# Designing a minibinder for 3-oxoacyl-[acyl-carrier-protein] reductase

The target is a bacterial 3-oxoacyl-[acyl-carrier-protein] reductase.

Target sequence: MSIILARISKYATQQMLKNGGGAIVNIASIHSITAVAGHVGYAASKHGVLGLTRNFGVEYASQNIRVNAVGPGYIDTPLLDELPAEQKQGLVSLHPIGRLGNAEEVAKLVLFLSSDEATFINGSYYNIDGGYTAI

Starting binder: MIELIIEIMRAIRKPIIELAKENGIDISAVFLHADEEDDDAPVLEVFAAPLDDEELDELRRRHPEIFEEYFQ

Folding the sequences together gives this model.
């Protein structure tokens, strides 16, 4: 994780401590728990987000700060429409649900984890990937 | 790959902010951590807690580069 992440998280965490706690959600990746050939640095970095999530979740738990991560599959964006159709269909086929995700689906999980509805969820990783990582 | 990940993170950020407003969830910050000279993959980080306006203004003054997308 970069020095910028450490500085920004420090400021926000300090404010959370002053205000009696809160929640942090890191958007990681399906590649936080799987390999992706040819992208070792990316995979290692995304696996590291899980470690940071667990450690901060444990370290701040007594101060009412919960820290969790989500792991999205491929999300349909305009950049993917620039791919050849066969290549985009290849990405789709990696998701057993038979489609890419949309940004709103991920956002809803993030908000649930951020909300007062998720008070016993801490240090966790939740894939949201249409079954990508289940196979 | 990095360009696609940044696009996905930006796409996710927007409905987080919009739905948080609709559901009364206090999202204090949403940071996209991406550095082309860093080996780390981009990370979107969401902070849900009340921040007072003075703390937000101080953070904006000290780190203007991180506030462009979610405090406007």
């Amino acid at each position: 994780m970069s020095i910028i992440l450490a500085r920004i998280s420090k400021y926000a965490t300090q404010q959370m401590l002053k205000n009696g706690g809160g929640a942090i959600v890191n958007i990681a990746s399906i590649h936080s728990i799987t390999a992706v050939a040819g992208h070792v640095g990316y995979a290692a970095s995304k696996h590291g987000v899980l470690g940071l999530t667990r450690n901060f979740g444990v370290e701040y738990a007594s101060q009412n700060i919960r820290v969790n991560a989500v792991g999205p599959g491929y999300i349909d964006t305009p950049l993917l429409d620039e791919l050849p159709a066969e290549q985009k269909q290849g990405l789709v086929s990696l998701h057993p649900i038979g489609r890419l995700g949309n940004a709103e689906e991920v956002a809803k999980l993030v908000l649930f984890l951020s909300s007062d509805e998720a008070t016993f969820i801490n240090g966790s990783y939740y894939n949201i990937d249409g079954g990508y990582t289940a196979i | 790959m990095i360009e696609l990940i940044i696009e996905i993170m930006r796409a996710i950020r927007k409905p987080i902010i919009e739905l948080a407003k609709e559901n009364g969830i206090d999202i204090s910050a949403v940071f996209l951590h991406a550095d082309e000279e860093d080996d780390d993959a981009p990370v979107l980080e969401v902070f849900a807690a009340p921040l007072d306006d003075e703390e937000l203004d101080e953070l904006r003054r000290r780190h203007p580069e991180i506030f462009e997308e979610y405090f406007q």

All structures and binding effects here are computed rather than measured, so they may be mistaken.

## The pairing strand and the first helix

Design 1. Does the binder gain or lose affinity on changing aspartate 38 to serine and alanine 48 to glutamate?

Prediction: It loses affinity. Binder Ala48 pairs its backbone with target Ala23 and rests against target Ser114; glutamate does neither, and the binder shifts. Position 38 has no steady contact either way, suggesting that the larger, charged Glu48 is the problem. The starting binder remains the parent, the design on which substitutions are made.

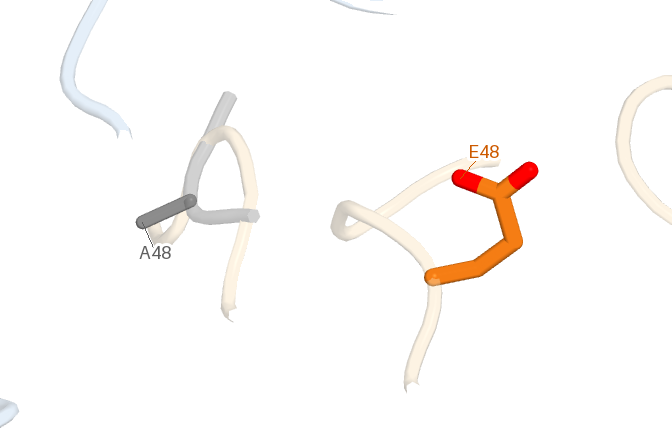
Alanine 48 to glutamate, with the old binder laid onto the new pose: old side chain gray, new orange, and no target residue (otherwise blue) near enough to draw. Dashes in these pictures mark polar contacts in a single prediction; the discussion ignores those that don't recur across predictions.

Design 2. What would you expect from isoleucine 2 to arginine?

Prediction: Expect stronger binding, probably. Neither residue steadily touches the target. Binder Ala48 gains packing against target Ala23, but the contacts offer no direct explanation. Arg2 joins the parent.

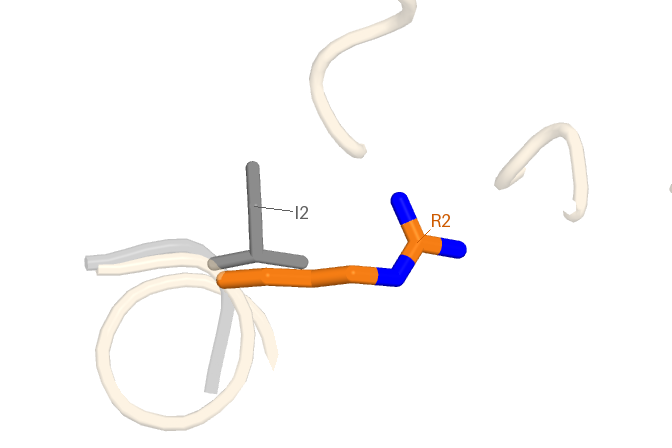
Isoleucine 2 to arginine, with no target residue near enough to draw.

Design 3. Can I order glutamate 7 to alanine with alanine 20 to proline without risking binding?

Prediction: No, binding likely drops sharply. No reliable bound arrangement emerges. In the parent, Glu7 lies against target Thr77 and Leu79 and hydrogen-bonds to the latter's backbone. Alanine cannot make that bond, and proline may disrupt the binder's first helix; either could be responsible.

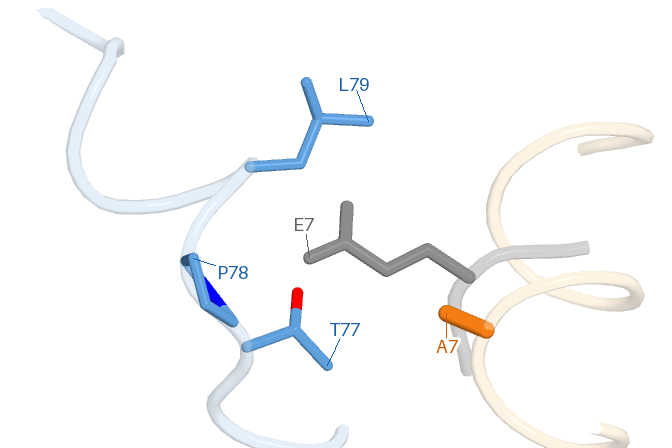
Glutamate 7 to alanine, laid onto the parent's pose beside target Thr77, Pro78 and Leu79.

Design 4. Would binding suffer with methionine 1 to phenylalanine and glutamate 7 to leucine?

Prediction: Yes, it would suffer. Binder Phe1 keeps methionine's contacts with target His39 and Tyr42. Binder Leu7 still touches target Leu79 but loses the hydrogen bond and the contact with target Thr77, hinting that this site prefers a polar partner.

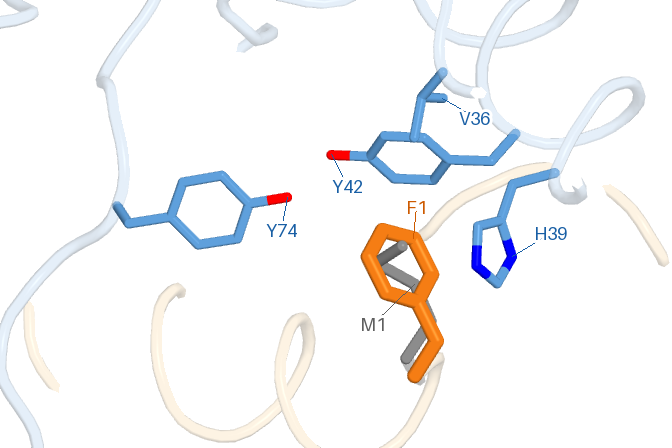
Methionine 1 to phenylalanine, near target His39, Tyr42 and Tyr74.

Design 5. Tighter or looser binding after proline 42 to valine and glutamate 45 to glutamine?

Prediction: Tighter. Both sit in the binder's second strand, which pairs with a target strand. Position 42 keeps its backbone hydrogen bond to target Lys46. Binder Gln45 retains the bond to target Ser9 and adds one to target Asn26, plausibly because an amide both donates and accepts hydrogen bonds. Both substitutions carry forward, their separate effects unknown.

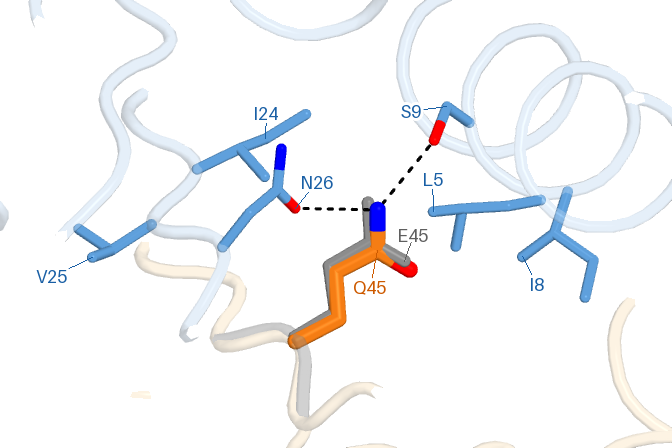
Glutamate 45 to glutamine, among target Ser9, Ile24 and Asn26.

Design 6. Is affinity gained or lost with isoleucine 16 to lysine and alanine 41 to methionine?

Prediction: Much is lost, and the binder cannot be placed with confidence. The parent's Ile16 sits against target Ala107 and Val110, a nonpolar patch where a charge is probably costly. Its Ala41 touches target Met1, where a longer side chain might also cause crowding.

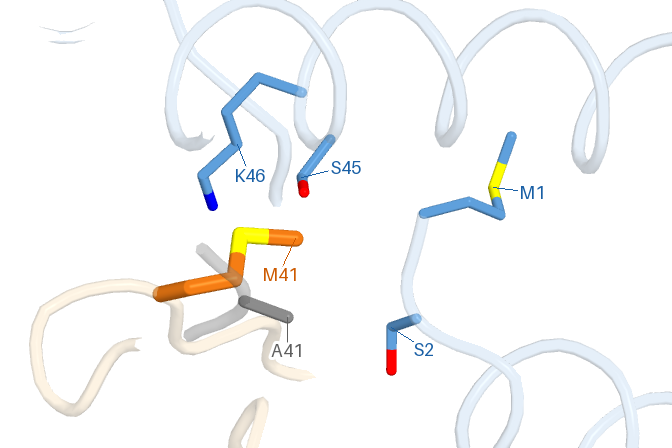
Alanine 41 to methionine, near target Met1, Ser45 and Lys46.

## Around the target's first helix

Design 7. What should you expect from phenylalanine 47 to glutamate, proline 50 to threonine and isoleucine 66 to valine?

Prediction: Weaker binding, likely. Binder Phe47 spans target Ala12 and Ile24, whereas glutamate reaches only the alanine. Binder Thr50 loses proline's backbone hydrogen bond to target Asn19, while binder Val66 keeps target Ile8 and adds Tyr11. Both the lost ring and the lost bond may matter.

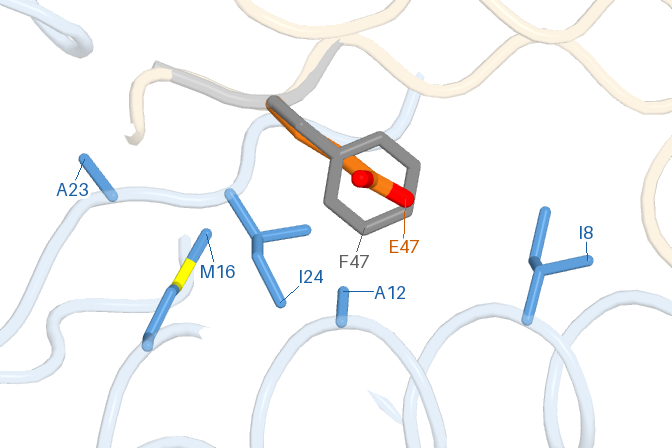
Phenylalanine 47 to glutamate, beside target Ala12, Met16 and Ile24.

Design 8. Can I order alanine 34 to glutamate without worrying about binding?

Prediction: No, binding likely drops. Ala34, in the binder's first strand, grazes target Met1, and glutamate finds no steady partner. Other contacts come and go, leaving the cause unclear.

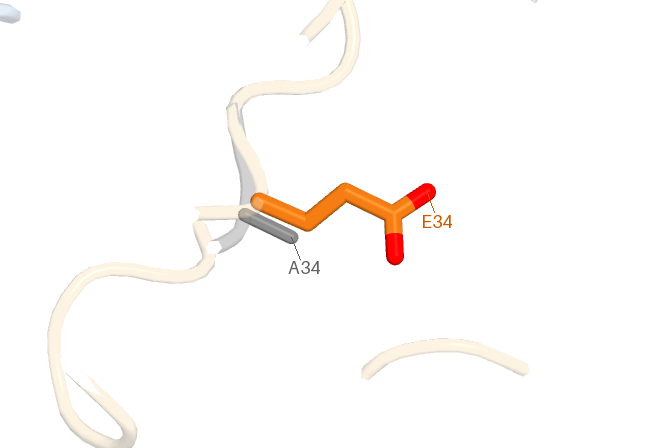
Alanine 34 to glutamate, with no target residue close enough to show.

Design 9. Would glutamine 45 to histidine with arginine 62 to isoleucine hurt binding?

Prediction: Yes, binding would suffer. Binder His45 keeps the hydrogen bond to target Asn26, loses that to target Ser9, and trades target Ile24 for Leu5. Position 62 touches target Tyr11 either way. The rigid ring may bridge the two polar partners less well than glutamine.

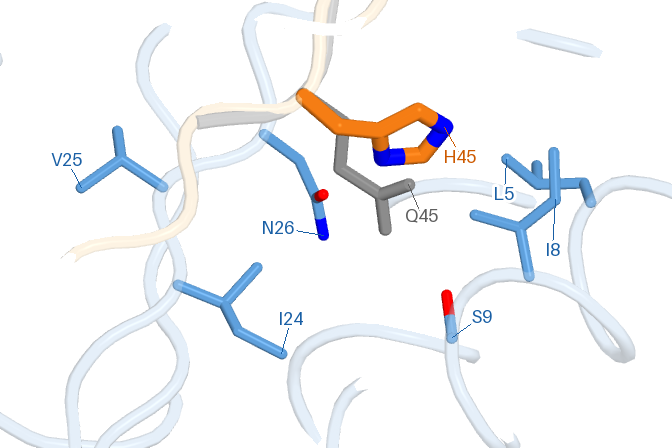
Glutamine 45 to histidine, among target Leu5, Ser9, Ile24 and Asn26.

## The helix-to-helix face

Design 10. Tighter or looser after proline 15 to valine, histidine 33 to leucine and alanine 34 to glutamate?

Prediction: Tighter. Binder Val15 meets target Ala103, Glu104 and Ala107 just as proline does, but may steady the helix by restoring a backbone hydrogen-bond donor. Binder Leu33 keeps target Ile8 and releases Leu5, while binder Asp35 gains a hydrogen bond to the backbone of target Met1. Binder Glu34 only brushes the target and is unfavorable alone, so the gain probably comes from the other two or the combination. All three enter the parent.

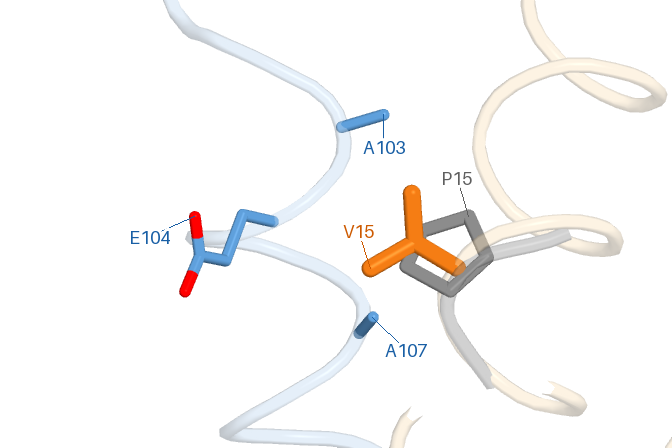
Proline 15 to valine, against target Ala103, Glu104 and Ala107.

Design 11. Does affinity rise or fall with arginine 13 to alanine and isoleucine 16 to leucine?

Prediction: It rises. Position 16 moves from target Ala107 and Val110 to Val110 and Leu111, and binder Leu19 moves from target Leu111 to Ala107 and Lys108. Leucine's shape may fit this nonpolar patch better. Position 13 makes no steady contact, though alanine could favor the helix. Both substitutions are kept.

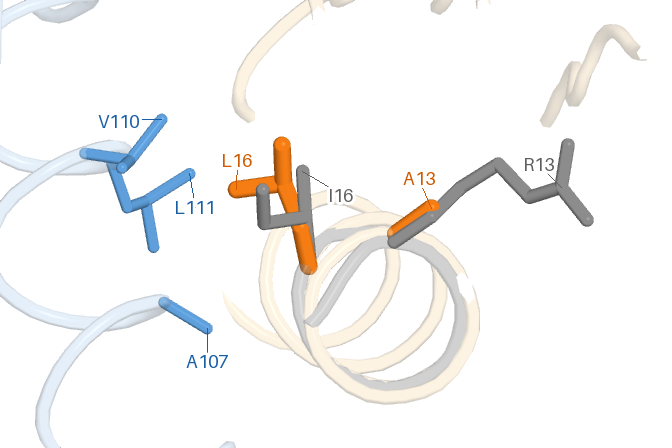
Isoleucine 16 to leucine and arginine 13 to alanine, with target Ala107, Val110 and Leu111.

## The pairing strand and its flanking loops

Design 12. What would you expect from valine 42 to alanine and leucine 51 to alanine?

Prediction: Expect much weaker binding. Binder Ala42 keeps the backbone bond to target Lys46, but binder Ala51 loses leucine's contact with target Gln15. Packing between binder Val46 and target Val25 also disappears. Lost side-chain surface and alanine's weaker preference for strands could both contribute.

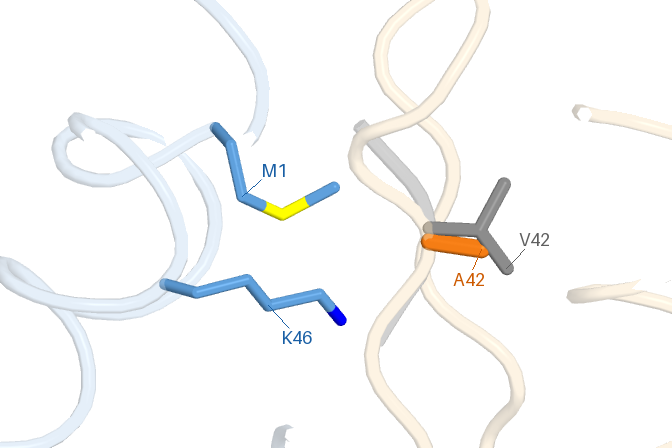
Valine 42 to alanine, near target Met1 and Lys46.

Design 13. Can I safely order alanine 11 to leucine, leucine 44 to tyrosine and proline 50 to leucine?

Prediction: No, binding likely falls steeply, with no dependable model of the complex. In the parent, Ala11 skims target Ala103, Leu44 pairs with and nestles against target Ile27, and Pro50 meets target Asn19. Every replacement is larger, so crowding is plausible, but none can be singled out.

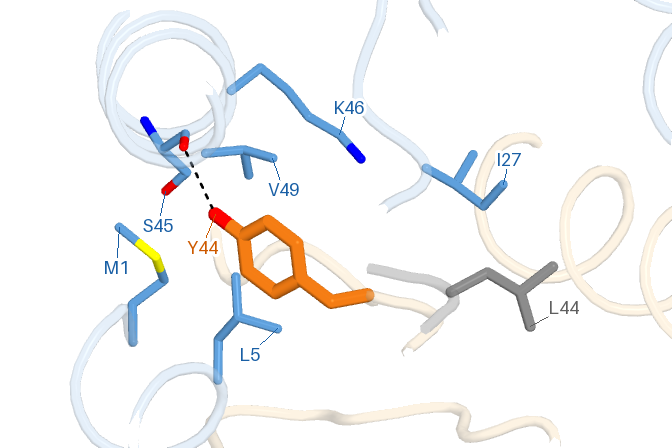
Leucine 44 to tyrosine, among target Ile27, Lys46 and Val49.

Design 14. Would binding suffer with aspartate 38 to glutamate?

Prediction: No, it would hold about steady. The longer side chain stays against target Gly41 and adds hydrogen bonds to target Ser45 and the backbone of target Met1. These may merely replace bonds to water. The parent keeps Asp38.

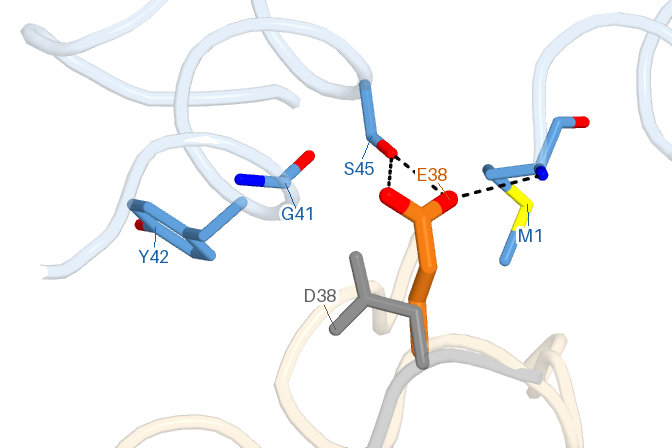
Aspartate 38 to glutamate, near target Met1, Gly41 and Ser45.

## Nonpolar contacts on the binder's helices

Design 15. Tighter or looser after glutamate 34 to asparagine and leucine 59 to glycine?

Prediction: Far looser. Leu59, in the binder's second helix, lies against target Ile8 and Tyr11; glycine loses the former, hardly reaches the latter and may loosen the helix. Position 34 has only marginal contact either way, making glycine the likelier cause.

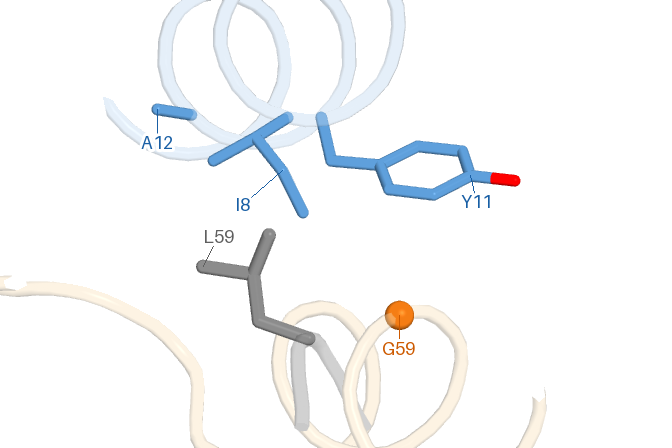
Leucine 59 to glycine, facing target Ile8, Tyr11 and Ala12.

Design 16. Does the binder gain or lose affinity with methionine 1 to tyrosine, alanine 20 to isoleucine and leucine 59 to methionine?

Prediction: It loses a great deal. Binder Tyr1 still meets target His39 and Tyr42, and position 20 still grazes target Leu111. Binder Met59 keeps target Tyr11 but trades Ile8 for Ala12. These modest changes do not explain so large a loss.

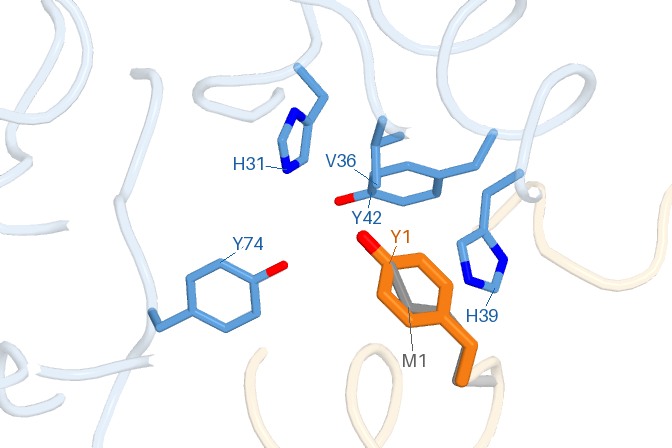
Methionine 1 to tyrosine, near target His39, Tyr42 and Tyr74.

Design 17. What would you expect from leucine 59 to tyrosine alone?

Prediction: Weaker binding, likely. Tyrosine keeps target Ile8 and Tyr11 and adds Ala12, but binder Glu55 and Glu58 lose their packing against target Gln15 and Tyr11, respectively. The bulky ring may push its helix neighbors away.

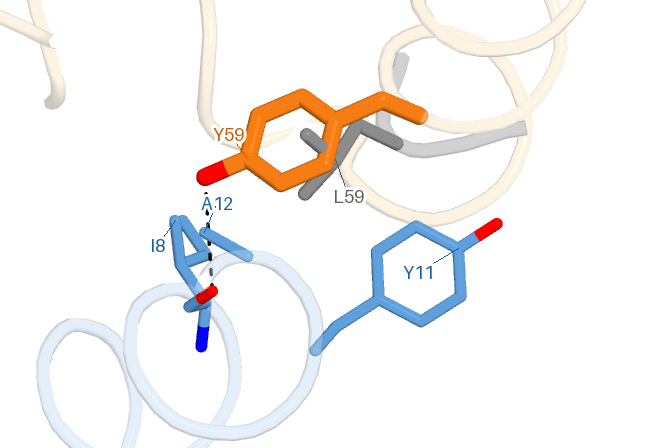
Leucine 59 to tyrosine, facing target Ile8, Tyr11 and Ala12.

Design 18. Can I order isoleucine 8 to valine without losing binding?

Prediction: Yes, binding should hold steady. Both branched side chains reach target Ile75, so the extra carbon appears dispensable. The parent keeps isoleucine.

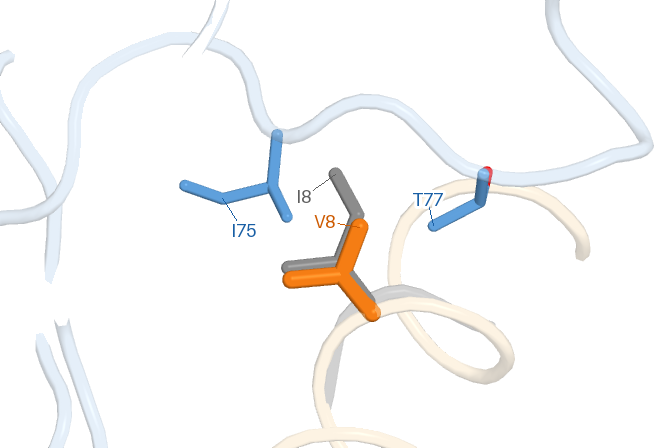
Isoleucine 8 to valine, beside target Ile75 and Thr77.

## What the target wants from a binder

Design 11 is the best overall, predicted to bind far better than the start. It carries Arg2, Ala13, Val15, Leu16, Leu33, Glu34, Val42 and Gln45.

Final binder: MRELIIEIMRAIAKVLIELAKENGIDISAVFLLEDEEDDDAVVLQVFAAPLDDEELDELRRRHPEIFEEYFQ

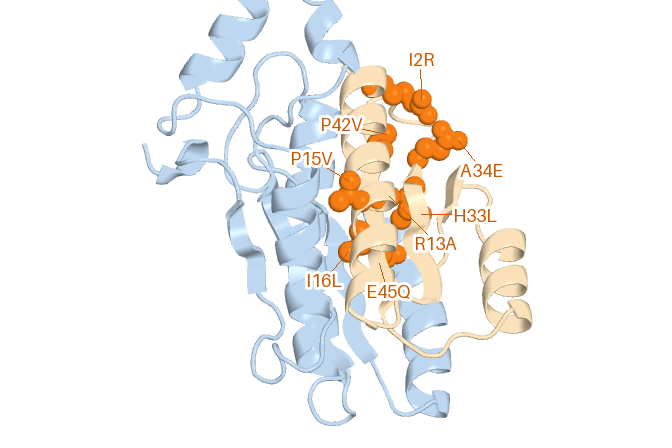
The whole final complex, target pale blue and binder pale orange, with side chains that differ from the start as orange spheres.

The predictions favor a binder strand whose Leu44, Val46 and Ala48 pair backbones with target Ile27, Val25 and Ala23. Along it, they favor an amide at 45 to bridge target Ser9 and Asn26, and a nonpolar ring at 47. Proline 50 and leucine 51 extend the contact into the loop.

On the binder's first helix, the favored pattern is aliphatic side chains at 8, 15 and 16, with glutamate at 7 to hydrogen-bond to the target. On the second, leucine at 59 fares best against target Ile8 and Tyr11.

The predictions discourage charge at binder positions 16, 47 and 48, extra bulk at 44 and 59, and new proline or glycine within helices, although most of these warnings come from combined substitutions. They also give no automatic reward for extra contacts: a new side chain should preserve the fit of its neighbors.